Refining a minibinder against a cyanobacterial histidine kinase

The starting design is a 77-residue minibinder that lays two helices against a largely helical site on a signal transduction histidine kinase from Cyanophyceae. The target sequence may be just one domain of that protein.

Target: MYFLKHARELEIVPESMNLVPEIKQAFEFAKQGNLTREELDEFEHQAIFIHDQRNIAIKSLKQGLKQGLEQGLEQGLEQGRREAKLEMAKQLLALLDDDAISRATGLSLQEVANLRSQ

Starting design: SSPVIRMLLIFLILFLILEILLAFFEELKKEGEISDEEFEKAKKPLRSIREKLREAMRRFGERARRRREERERREGS

In silico complex, binder last:
Amino acid sequence: MYFLKHARELEIVPESMNLVPEIKQAFEFAKQGNLTREELDEFEHQAIFIHDQRNIAIKSLKQGLKQGLEQGLEQGLEQGRREAKLEMAKQLLALLDDDAISRATGLSLQEVANLRSQ
Amino acid sequence: SSPVIRMLLIFLILFLILEILLAFFEELKKEGEISDEEFEKAKKPLRSIREKLREAMRRFGERARRRREERERREGS
């Protein structure tokens, strides 16, 4: 109720159709699951949060690409940071021991040991 | 929270990741980093994965409904 009242005051949200069809379908499945009113309310809240994260993520992606990728993954994509850490660790294998590489890169000792054994 | 809801939220997060990937390739096309042809080649497998996820979510929803109905039938007798 409050969200709909707030959206109406802004006149921005209702016509945008910002909901992903998959979110709508998942909500229909949740309703078929014979869930309590509290469970459906919580699911709806979380689905709206996911939809809002989609919009924020896409906006941030566009901004990051325009500014270049100097800092890598501004979106905090852990895989890209991990790949950079792994590449740095590979360059350091000849220079530093595993403990020093782990401290310098943020990788675990196990991850560094795995790299050295390759 | 319900295991059904948790699984449905996991499906939604996977769809979110796919949408972010599609948006990334679309933005690369807009910036001139890839051609329209290269964009379509990247988009095709992502659309196929999305359809497979949609089908998996549908099957999950149907199985969850059937188990609930079976449980209710046993408890009602």

All structures and binding effects described here come from a structure prediction model, not from experiments.

Helix 1 of the binder supplies most of the interface. Its I5, L8, L9 and L12 gather around target F43, its E19 forms a salt bridge with target R54, and its F24 rests on target L61 and L65. On helix 2, binder R54 pairs with target E22, while M57 and R58 cover target F29. Each candidate is made from the parent, the best design so far, and its edits are kept only if it comes out ahead.

The first candidate combines L12→F and G61→F, and is less likely to bind, by the model. Binder L12 sits among target I23, A26, F43 and I50, while G61 grazes target F29. The added rings may crowd these places, but the model cannot place this candidate reliably.

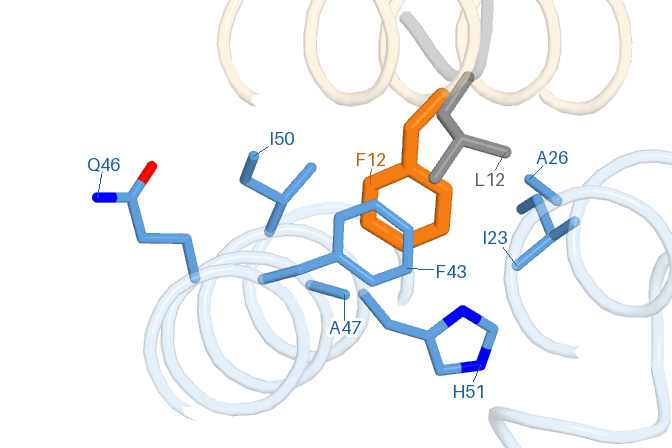
L12→F, with the old side chain in gray, the new one in orange, and target residues including I23, F43 and I50 in blue. In every panel, a dashed line is a polar contact in that particular model; the description keeps to bonds found in a majority of the models.

R54→V comes out behind in the prediction. Valine cannot replace the binder arginine's salt bridge to target E22. That loss is a plausible cause, though there is no dependable pose to inspect.

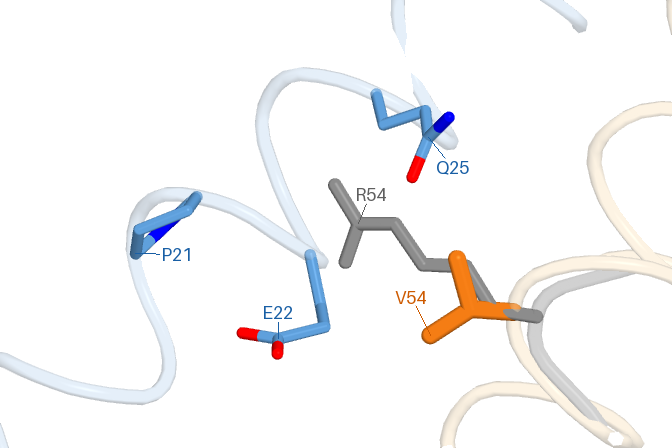
Binder R54→V beside target P21, E22 and Q25.

E19→D comes out ahead and gives a new parent. Aspartate, shorter by a methylene group, keeps the salt bridge to target R54 and also lies against that arginine and target M17. The shorter side chain probably holds the same charge in a snugger fit.

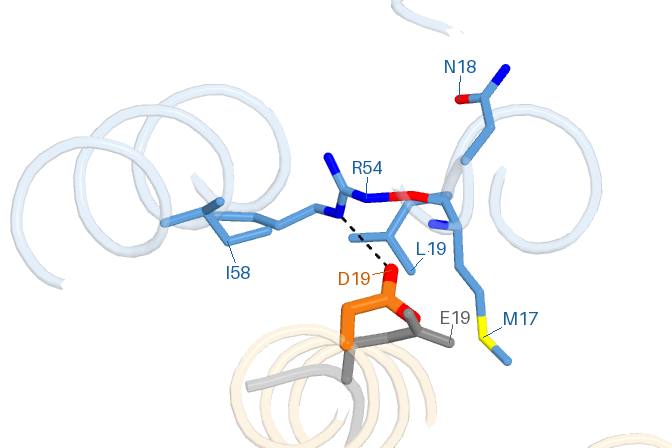
E19→D with target M17, L19 and R54.

With L12→R and R50→Y, the model finds binding far less likely. No trustworthy pose emerges, but the parent suggests two costs. Arginine brings a charge into the mostly nonpolar surroundings of binder L12, and tyrosine cannot keep the salt bridge from binder R50 to target E22.

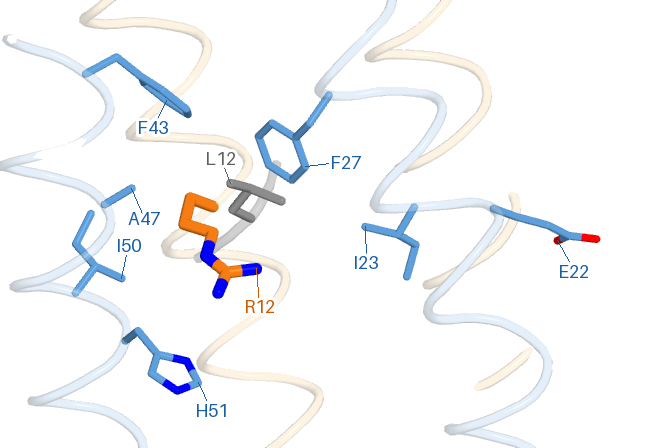
L12→R among target E22, I23, F43 and I50.

F24→L with E31→L leaves the prediction about level, so the parent stays. Binder position 24 keeps target L61 but loses L65, while position 31 adds target L65 to its contacts with K66 and L69. The changes may offset each other, or both may matter little.

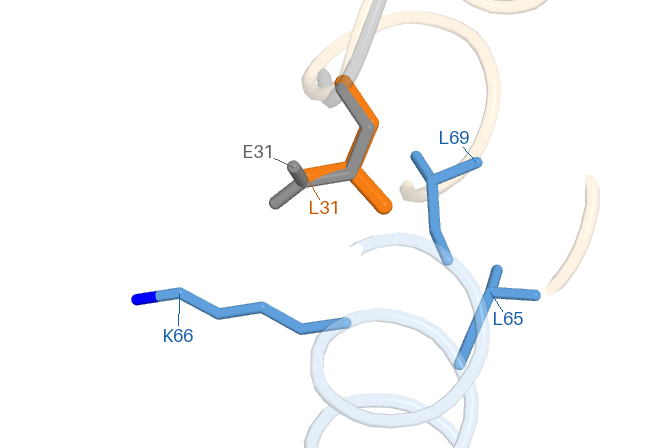
E31→L beside target L65, K66 and L69.

The candidate carrying F15→R and E72→Q falls behind. Binder F15 lies on target L19 and E22, whereas arginine makes a hydrogen bond to the L19 backbone and a salt bridge to E22. Position 72 loses a faint contact with target N34. The binder also shifts, drawing its I5 off target F43 and its L9 off target Q46, which may outweigh the new polar bonds.

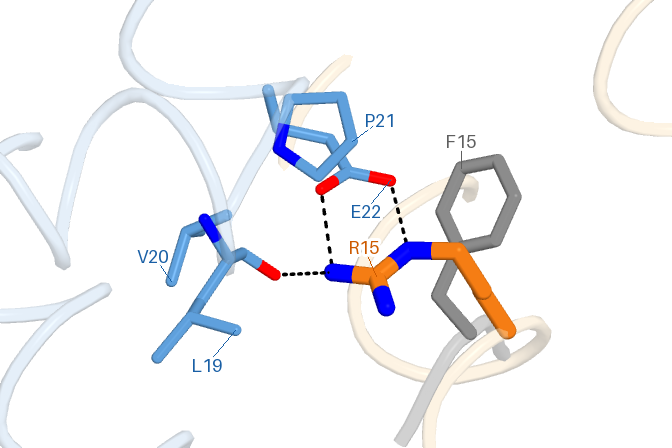
F15→R with target L19, P21 and E22.

Pairing I5→L with E31→L makes binding more likely, by the model, and both edits are kept. Binder L5 stays on target L35 and F43 and trades E39 for E42, while L31 again reaches target L65. Since E31→L brought no gain in its earlier pairing, the differently branched side chain at position 5 may be what helps, though it is not tested alone.

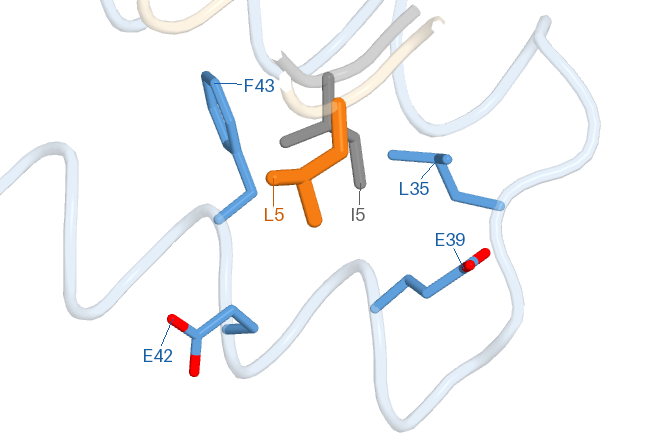
I5→L among target L35, E39, E42 and F43.

L16→I and E27→H together land far behind the parent. Binder position 16 loses target Q53, position 27 loses target L65, and L12 leaves target I50, although contacts form near the binder's N-terminus. Isoleucine branches close to the backbone and histidine is a weaker helix former than glutamate, so either could disturb the fit. The contacts hardly explain so large a drop.

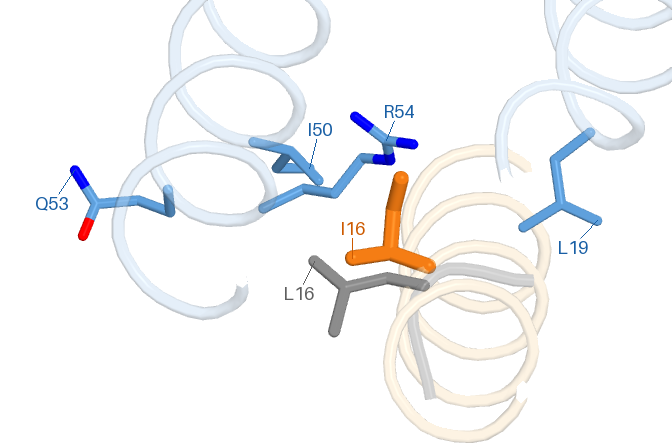
L16→I near target I50, Q53 and R54.

L16→A with G61→Q comes out ahead in the prediction and becomes the parent. Alanine gives up target I50 and Q53 but still touches R54. Glutamine, replacing a glycine in helix 2, hydrogen-bonds to target Q25 and leans on F29. Binder K30 also moves away from the like charge of target K62. The gain could reflect the new bond, a steadier helix or easier seating around a small residue.

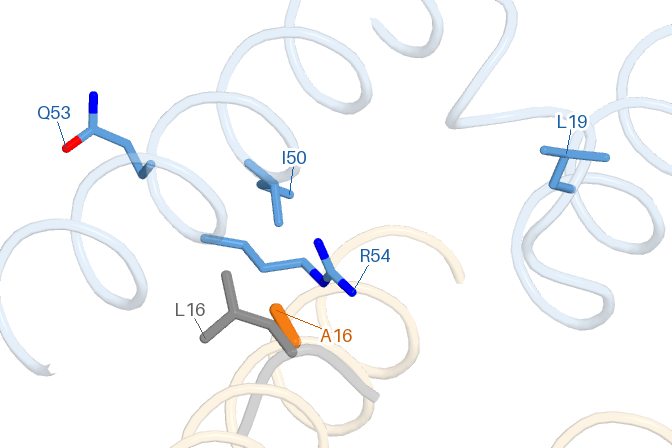
L16→A near target I50, Q53 and R54.

On its own, F24→L makes no clear difference to the prediction and is not kept. Leucine here reaches both target L61 and L65, as phenylalanine does, so this patch seems not to need an aromatic ring.

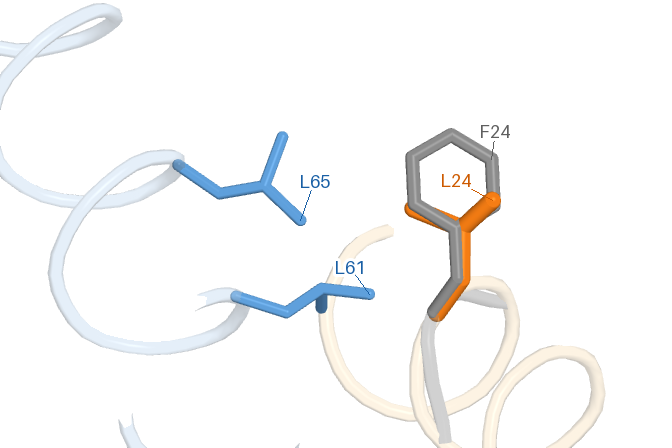
F24→L against target L61 and L65.

Combining L12→F with L31→K leaves the design far less likely to bind, by the model. The ring adds target A26 and I50 to its neighbours, but the lysine loses target L65, and binder M57 loses target Q25. Extra bulk at position 12 and a charge beside the target's leucines may both be costly.

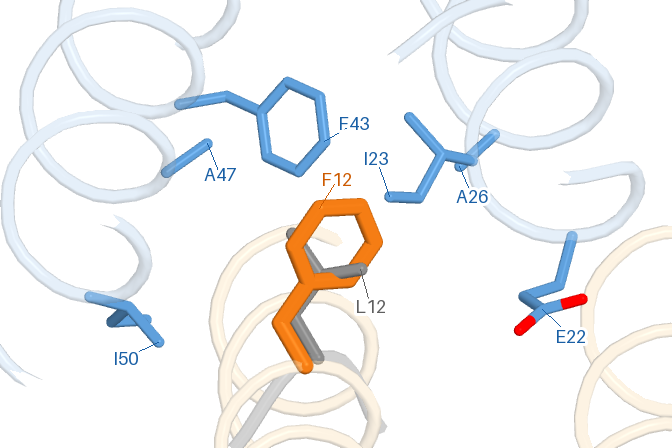
L12→F among target I23, A26, F43, A47 and I50.

L22→Y and R47→F put the next candidate ahead, and both pass into the parent. Neither old residue has a lasting contact with the target. Now the tyrosine meets target S16 and M17, and the phenylalanine reaches M17 from the other helix. Aromatic rings pack well against methionine, so the pair probably helps by extending the interface along this loop.

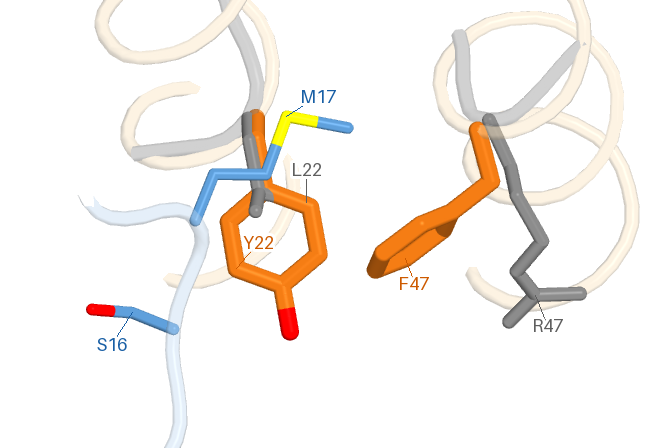
L22→Y and R47→F with target S16 and M17.

A16→E with Y22→H comes out behind. The glutamate gains a salt bridge to target R54 and a hydrogen bond to H51, but the histidine lets go of target S16 and M17. Losing that loop contact, or stripping water from the new charge, may cost more than the bonds return.

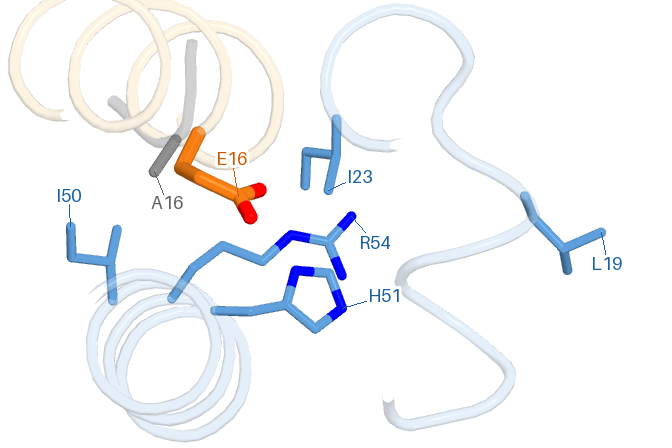
A16→E beside target I50, H51 and R54.

The model rates F15→Y with F24→V as less likely to bind. Tyrosine keeps the contacts with target L19 and E22, while valine reaches target L61 but falls short of L65. Binder D19 also loses a hydrogen bond to the backbone of target L19. Thinner hydrophobic coverage is one possible cause, but the added hydroxyl cannot be ruled out.

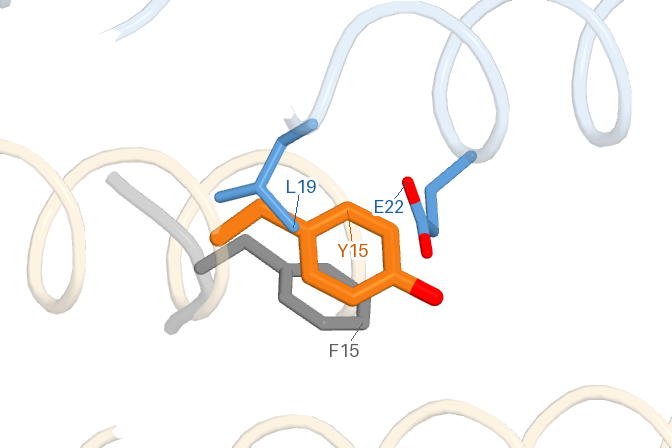
F15→Y against target L19 and E22.

L5→Q together with E27→L trails the parent in the prediction. Glutamine hydrogen-bonds to target E42 and Q46 but leaves L35. Leucine exchanges target K62 for L61 and A84, removing an acid from beside that lysine. Either the lost nonpolar contact or the lost charge complement could be responsible.

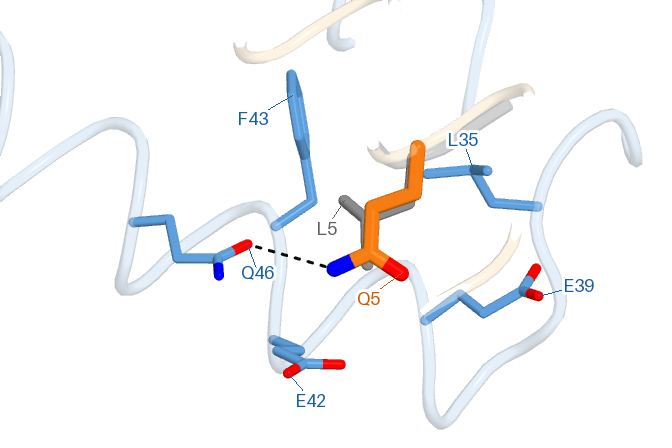
L5→Q near target L35, E42, F43 and Q46, with the old binder laid onto the new pose.

The single edit Q61→N makes binding less likely, by the model. Asparagine still touches target F29, but the hydrogen bond to Q25 disappears. Both side chains end in an amide, so glutamine's extra reach is probably what counts.

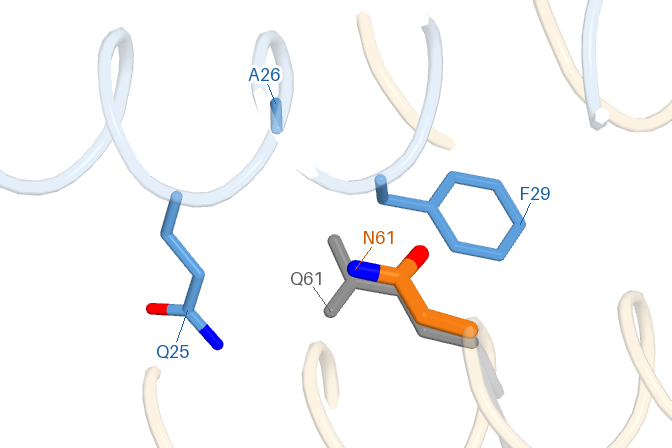
Q61→N with target Q25, A26 and F29.

L12→F alone also comes out behind. The ring keeps leucine's neighbours and adds target A26 and I50, yet binder L5 slips off target L35. A larger residue here seems to disturb packing nearby, a reading consistent with both earlier candidates that carry this edit.

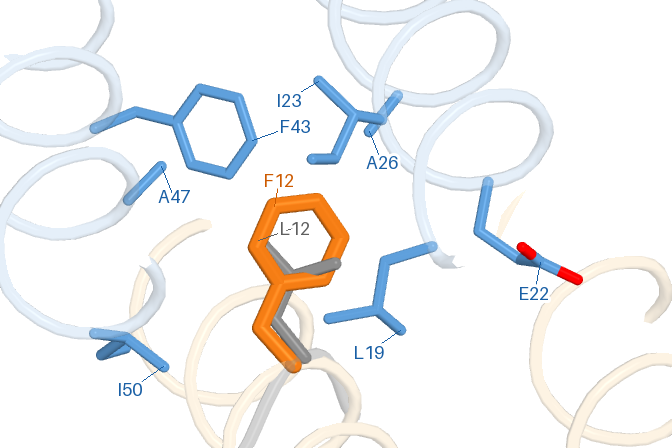
L12→F among target I23, A26, F43, A47 and I50.

The best design is therefore the parent carrying I5→L, L16→A, E19→D, L22→Y, E31→L, R47→F and G61→Q. By the model, it is far more likely to bind than the starting design, and its interface is predicted with confidence.

Final design: SSPVLRMLLIFLILFAILDILYAFFEELKKLGEISDEEFEKAKKPLFSIREKLREAMRRFQERARRRREERERREGS

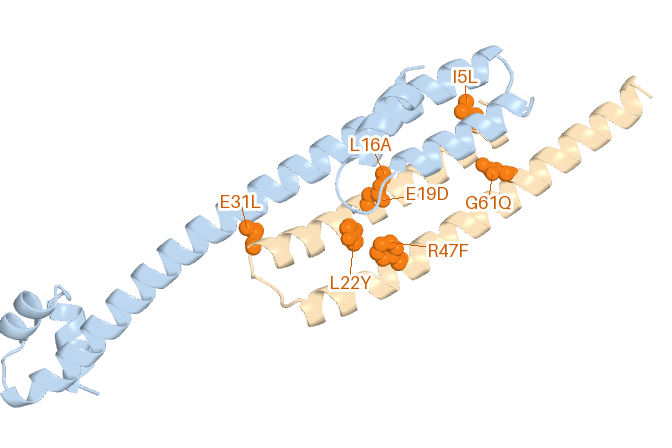
The final complex, with the target in pale blue, the binder in pale orange and side chains that differ from the start as orange spheres.

Against this target, the predictions favor a long nonpolar face on helix 1. Binder leucines at 5, 8, 9 and 12 surround target F43, and F15 covers target L19. Farther along, phenylalanine or leucine at 24 and leucine at 31 meet the target's ridge of L61, L65 and L69. Aromatic residues at binder 22 and 47, favored as a pair, extend the interface over target M17.

The favored polar residues match their partners in charge and reach: aspartate at binder 19 for target R54, arginines at binder 50 and 54 for target E22, and glutamine at binder 61 for target Q25, accompanied by alanine at 16. The predictions most directly discourage phenylalanine at binder 12, valine at 54 and asparagine at 61. Paired edits suggest, less firmly, avoiding polar or charged replacements at 5, 12, 15 and 31, valine at 24, and the loss of Y22 or E27. An added hydrogen bond or salt bridge is no assurance of better predicted binding when existing packing is lost along with it.